The target was an mRNA interferase from Lactobacillaceae.

Target sequence: MQLHQGDIITVNFKDTEGHEQRGQRPALVVSDDHYNRFTRTVKVVAITSHGTDFPLHVVLPAGLQTFGQVLTEQERSIDPQAREVEFIERCPQEVLDKVLDLVTASY

Starting nanobody, numbered sequentially rather than by an antibody scheme: QVQLAESGGGLVQAGGSLRLSCAASGRTDSLKFMGWFRQAPGKERDFVAGILIKSGRTYYADSVKGRFTITRDNYKNTLYLQMDSLKPEDTAVYYCKGIRWDNELGETLSVWGQGTLVTVSS

Structure prediction before any mutation:
């Protein structure tokens, strides 16, 4: 499966110390298509329905299949061939732009 | 492999000021964000103020805007919170939080300090 920037997917987040999101959870692909194709990995940010008020979180709009907040500070590199991954939907461009602004401002 | 140590808490009268410090040590190059959270008795930890390390962008909770100022000293790797016009509702344990990228794990991790108590009497 080839993933693209802006894809909302499910992925299995295994137990790691300090993480708030575990199990099969939604995530947003933030790495660009050249990176994804060349490395065969993607960078994702977690999505949760249990988010708190925090400036690095982006609330998803109504009308999507996915509900909650994008946690732009909770980034992971994943190998989609090594994990159970399922495509859900495309993130709206306005939301993706907000997420990418916050992700890039952290670098 | 980042450690955070807070200091500067204490007892102050309403309308007074305090300055909190959070010293970062270890692999501080991996820090993406530093910020302050606070926890009043019986409540959850709430965001107070934060800074994105590389861009320098700052964020404040609505309840502290105009009264609190966050700054960072790059040489000392120390985060400061200047708290002015303190109110009794600012009474809480204040925690420093860092968010860092871990290259070996390929993920971001949170690190917390031990907390420093701020008590604002009326």

None of these binders was made or assayed, and all structures and effects on binding are predictions.

The first step, E107M+S110D in CDR3, improved predicted binding. The binder's Glu107 had formed a salt bridge with target Arg76, whereas methionine only lay against it, and position 110 had no persistent partner before or after. The salt bridge therefore appeared dispensable, although the contacts did not explain the gain. This variant became the template, the design on which further mutations were made.

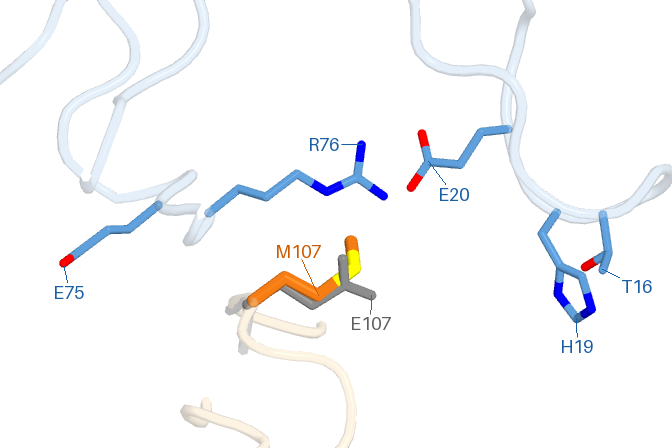
E107M, with the old side chain in gray, the new one in orange and target residues, including Glu75 and Arg76, in blue. Throughout, dashed lines are the polar contacts of just the one model drawn; only those that persist from model to model count as bonds in the text.

With K32Y+R57I+T108S, predicted affinity decreased sharply, and the template was kept. The mutations removed the salt bridges from binder Lys32 and Arg57 to target Glu75 and Asp101, respectively, and trimmed Thr108, which had hydrogen-bonded to the target backbone at Glu73 and Glu75. The variant could not be placed reliably, so its own contacts were unknown.

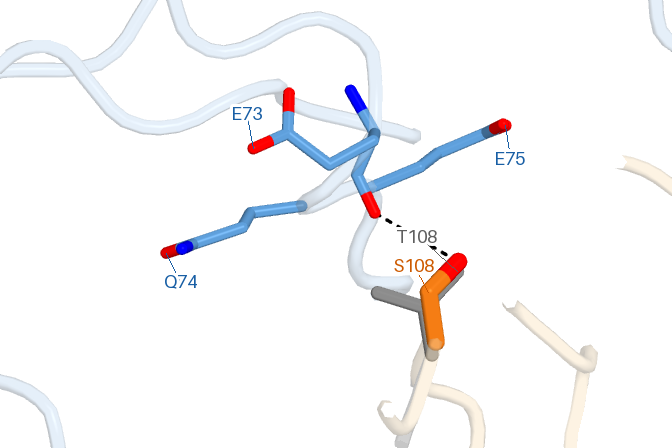
T108S beside target Glu73, Gln74 and Glu75.

Predicted binding was improved by M34Q+I53V+L109K, which gave the next template. None of these positions touched the target consistently in either design. An indirect effect on loop shape or charge was possible, but no single mutation could be credited.

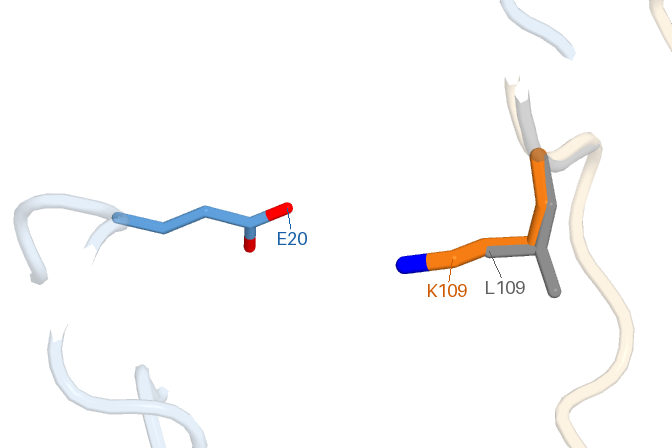
L109K with target Glu20.

F33T, in CDR1, greatly reduced predicted binding and was discarded. The binder's Phe33 had rested against target Phe54 and Leu56, while threonine only grazed Leu56. Binder Lys32 and Lys54 also lost their contacts with target Ser106. A small polar residue probably could not cover this hydrophobic patch or support its neighbours.

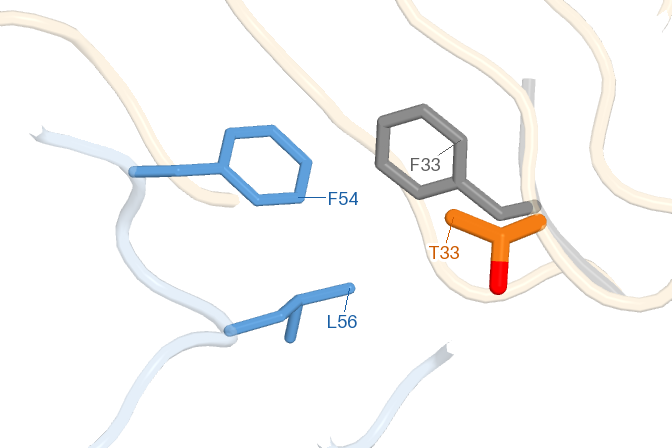
F33T next to target Phe54 and Leu56.

The fifth step, S55G+M107F+T108P, caused a large decrease in predicted affinity and was not retained. No trustworthy binding mode emerged. In the template, Ser55 had hydrogen-bonded to the backbone of target Ala105, and glycine lacks its hydroxyl. Proline at 108 offers neither a hydroxyl nor a backbone NH. Either loss could have mattered, as could the bulkier residue beside target Arg76.

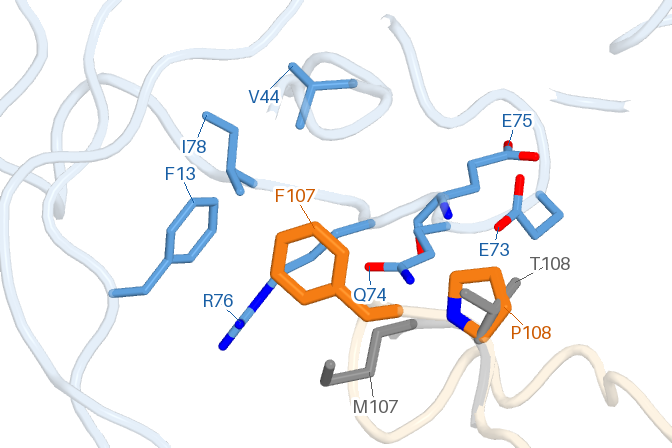
M107F+T108P laid onto the template's pose, with target residues including Glu73, Glu75 and Arg76.

Predicted binding was strongly reduced by L52R in CDR2, so leucine stayed. It had nestled against target Leu56, Ala105 and Ser106. Arginine reached the backbone of target Leu102 with a hydrogen bond but left Leu56, and the binder also lost the Ser55 hydrogen bond and the contacts of Lys32 and Lys54 with target Ser106. The long, charged side chain seemed to unsettle a closely fitted, largely nonpolar site.

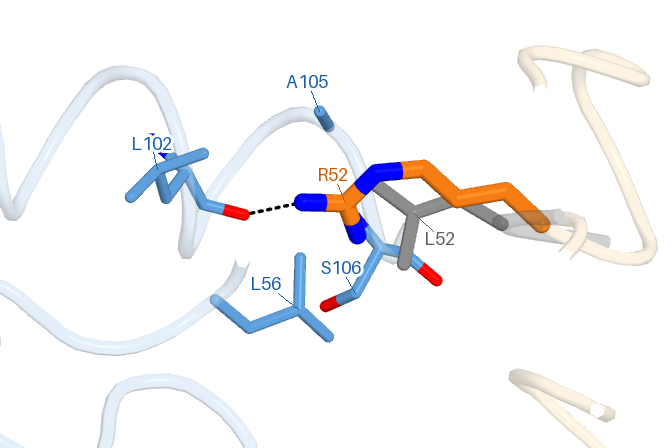
L52R among target Leu56, Leu102, Ala105 and Ser106.

Y59M left predicted binding essentially unchanged and was not adopted. Like tyrosine, methionine at this CDR2 position lay against target Pro55 and Leu56, although binder Arg57 slipped off target Ala105. A flexible hydrophobic chain could apparently stand in for the ring.

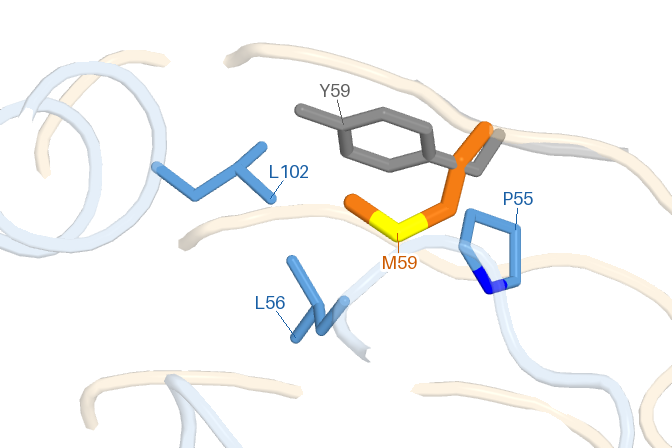
Y59M near target Pro55, Leu56 and Leu102.

Predicted affinity increased with K32R, and this CDR1 mutation entered the template. Arginine preserved the salt bridge with target Glu75 and the packing against Ser106, giving up a hydrogen bond to Ser106 while reaching target Tyr107. Elsewhere, binder Asp110 gained a hydrogen bond to target Gln74. The broad guanidinium group plausibly suited a site with both an acid and an aromatic ring.

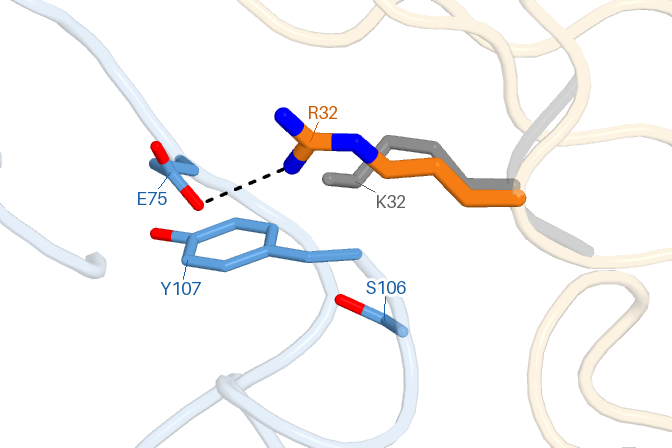
K32R with target Glu75, Ser106 and Tyr107.

On the new template, F33I+R57L+Y59F reduced predicted binding and was set aside. Binder Ile33 touched target Leu56, Glu73 and Ser106 but not Phe54, which also lost binder Phe37 while gaining Phe59. Binder Leu57 could not replace the salt bridge to target Asp101, and packing by binder Lys54 and Ser55 loosened. The cost could not be assigned to any one mutation.

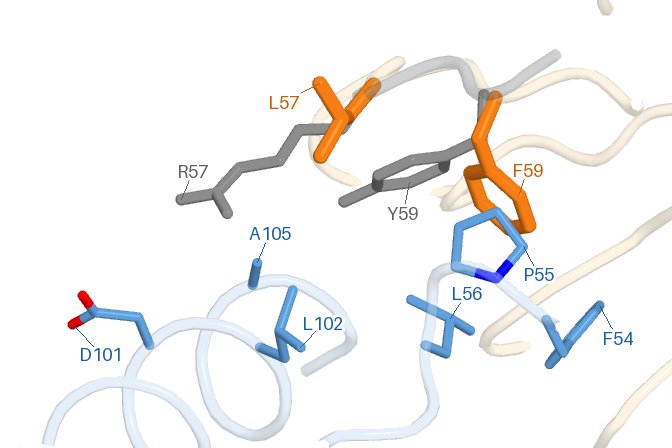
R57L+Y59F with target residues including Phe54, Pro55, Leu56 and Asp101.

After S55M+Y59G+T108I, predicted affinity decreased steeply, leaving the template as it was. The modelled complex was too uncertain to interpret. Chemically, the binder had lost the hydroxyls of Ser55 and Thr108, together with the side chain that covered target Pro55 and Leu56.

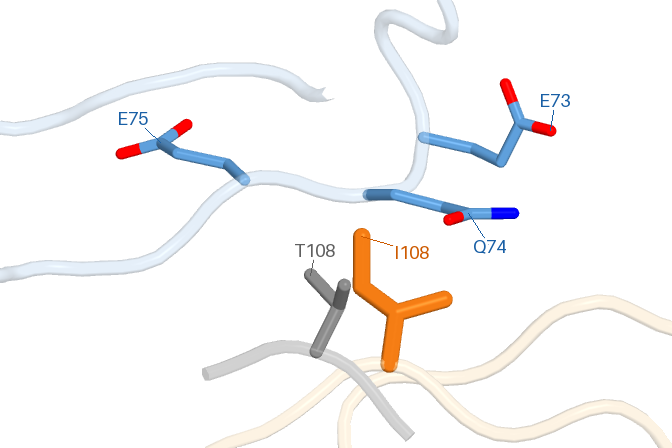
T108I alongside target Glu73, Gln74 and Glu75.

The combination R32W+I99H+K109Y greatly reduced predicted binding and was dropped. It removed the charges that paired Arg32 with target Glu75 and, in this template, Lys109 with target Glu17. It also altered Ile99, which had leaned on target Glu73. Lost charge pairing was a plausible cause, but the variant had no dependable pose in which to check it.

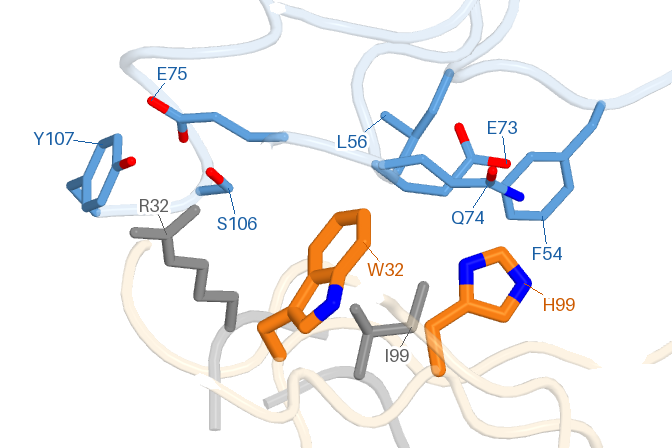
R32W+I99H with target residues including Glu73, Glu75, Ser106 and Tyr107.

Y59R decreased predicted affinity, and tyrosine was retained. Arginine still met target Pro55 but no longer Leu56. Since methionine had kept both contacts at no evident cost, nonpolar coverage of Leu56 was probably what this position supplied.

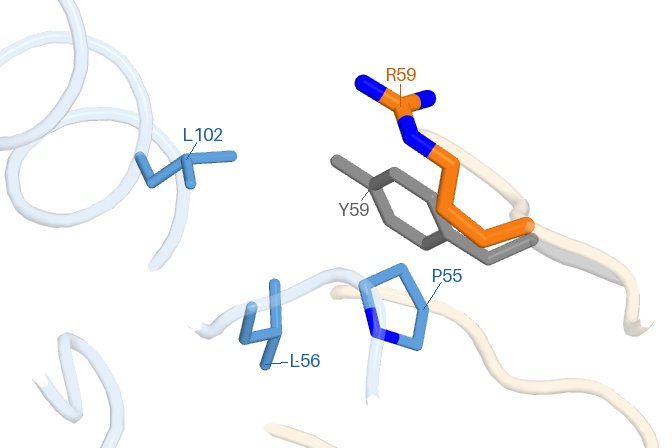
Y59R beside target Pro55, Leu56 and Leu102.

Predicted binding was about the same after S30T+E104D, which was not carried forward. These conservative mutations, in CDR1 and CDR3, lay at positions with no lasting target contact before or after.

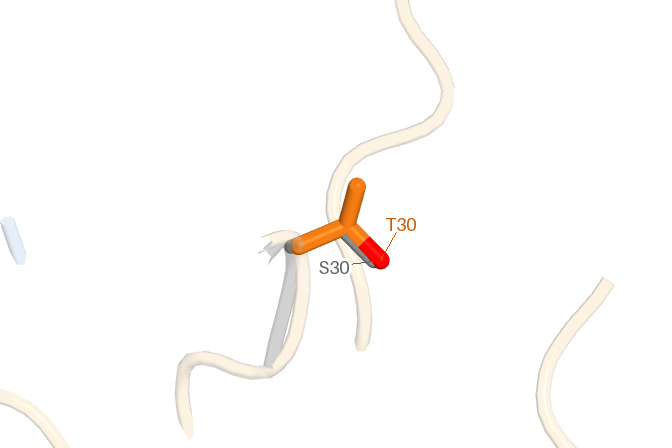
S30T, with no target residue near enough to be drawn.

The next step, R32S, brought a large decrease in predicted affinity, so arginine remained. Serine merely brushed target Ser106, with no salt bridge to Glu75 and no contact with Tyr107. The links from binder Leu52 to target Ser106 and from binder Asp110 to target Gln74 also disappeared. Taken with K32R, this suggested a need for both reach and positive charge.

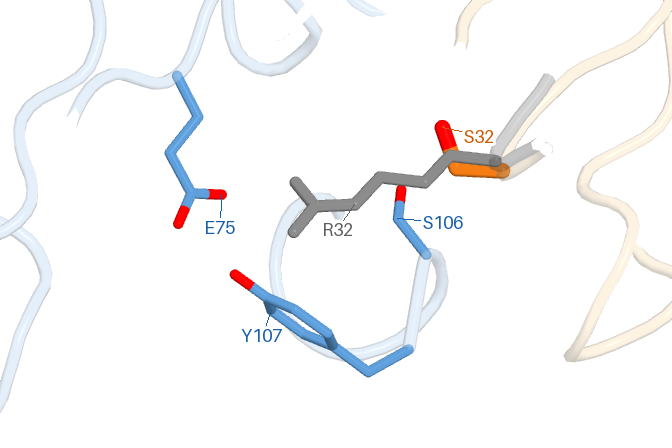
R32S near target Glu75, Ser106 and Tyr107.

With F33W+R57L, predicted binding was much reduced, and the template stood. Tryptophan still covered target Phe54 and Leu56, but binder Leu57 forfeited the salt bridge to target Asp101 and scarcely reached Ala105. Binder Lys54 also left target Ser106. The missing charge, the larger ring or both could have been responsible.

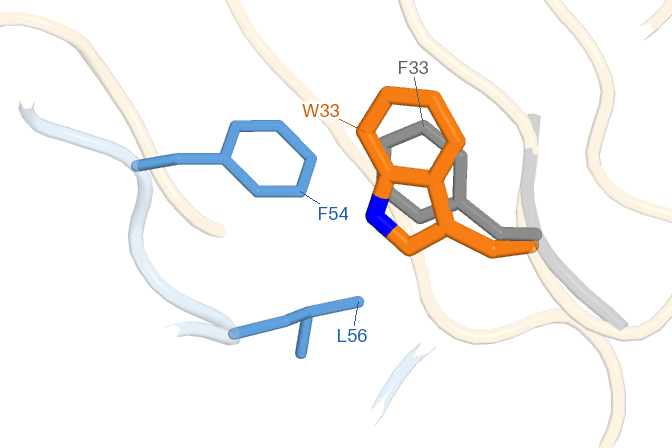
F33W against target Phe54 and Leu56.

T108I on its own decreased predicted affinity sharply and was rejected. Isoleucine kept the main-chain hydrogen bond with target Glu75 and lay along Glu73, Gln74 and Glu75, while binder Trp101 gained contact with target Arg76. However, threonine's side-chain hydrogen bonds to the backbone of Glu73 and Glu75 were gone, as was the contact of binder Lys54 with target Ser106. Extra packing apparently could not replace a hydroxyl that satisfied the polar edge of a strand.

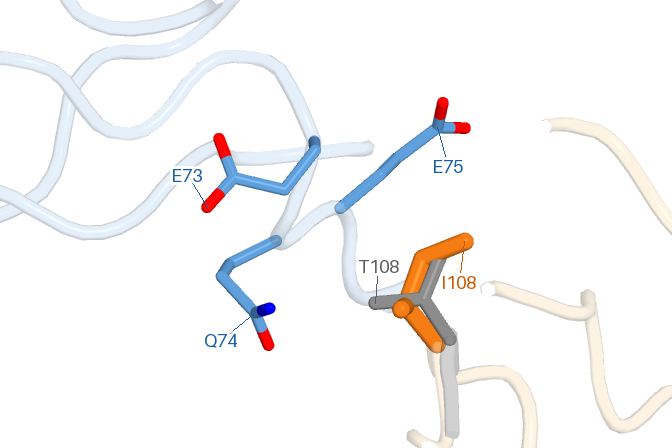
T108I with target Glu73, Gln74 and Glu75.

M107R made no appreciable difference to predicted binding, and methionine stayed. Arginine still rested on target Arg76 and added a salt bridge to target Asp15, but it brought its own positive charge close to that of Arg76. Attraction and repulsion may have roughly cancelled.

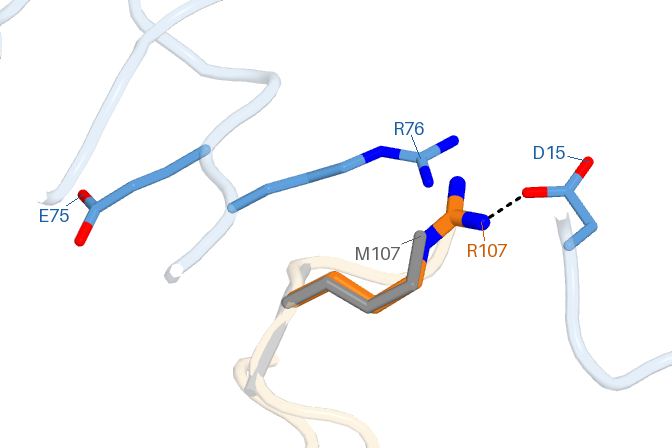
M107R among target Asp15, Glu75 and Arg76.

Predicted binding was reduced by I99L in CDR3, which was not kept. Both isomers contacted target Glu73, so the contacts offered no explanation. The branching of isoleucine may simply have fitted better.

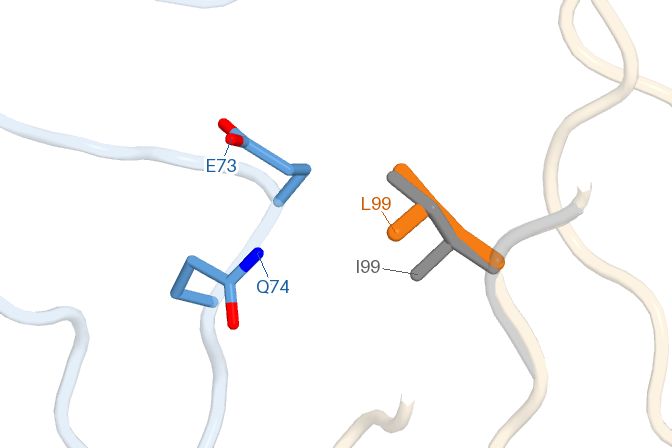
I99L next to target Glu73 and Gln74.

F33I+D110M greatly decreased predicted affinity and was discarded. Binder Ile33 again met target Leu56, Glu73 and Ser106, and again target Phe54 lost both this position and binder Phe37. Met110 gave up the hydrogen bond to target Gln74, binder Leu52 and Lys54 withdrew from target Ser106, and Arg32 came near the like charge of target Lys43. The recurring loss at Phe54 suggested a role for the ring at 33, although the mutations were not separated.

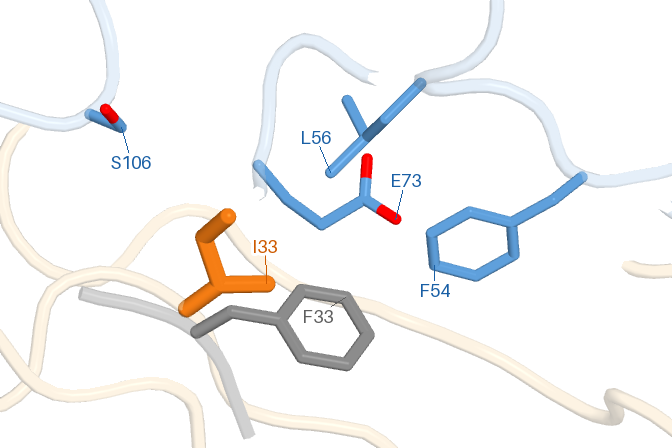
F33I with target Phe54, Leu56, Glu73 and Ser106.

The best design was thus the template from the eighth step, carrying K32R+M34Q+I53V+E107M+L109K+S110D. Its predicted binding was greatly improved over the starting nanobody, and its interface was modelled with confidence.

Final sequence: QVQLAESGGGLVQAGGSLRLSCAASGRTDSLRFQGWFRQAPGKERDFVAGILVKSGRTYYADSVKGRFTITRDNYKNTLYLQMDSLKPEDTAVYYCKGIRWDNELGMTKDVWGQGTLVTVSS

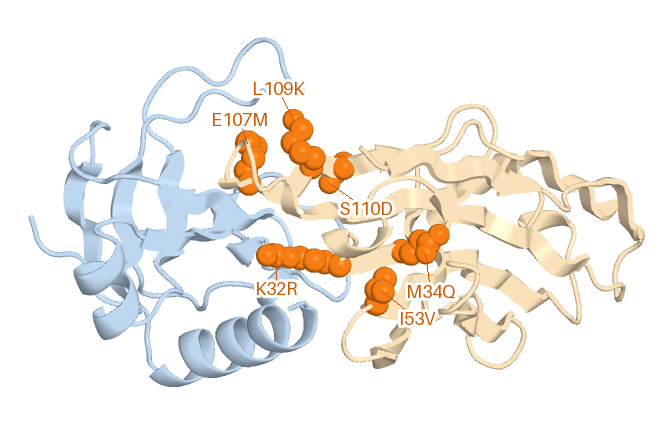
The whole final complex, with the target in pale blue, the binder in pale orange and the side chains that differ from the start as orange spheres.

Overall, the predictions favored a binder that covered the target's Phe54, Pro55 and Leu56 with hydrophobic side chains: phenylalanine at 33, leucine at 52 and tyrosine or methionine at 59, alongside the unvaried framework residues Phe37 and Phe47. Around target Glu73 to Arg76, they favored a long cation at 32, preferably arginine, threonine at 108 to hydrogen-bond with the backbone, and isoleucine over leucine at 99. Position 107 was more permissive. Binder Ser55, Arg57, Lys109 and Asp110 supplied polar links to target Ala105, Asp101, Glu17 and Gln74, respectively, though none was mutated alone. The changes to avoid, by these predictions, were a small polar residue at 32 or 33, arginine at 52 or 59, and trading the hydroxyl at 108 for hydrophobic bulk.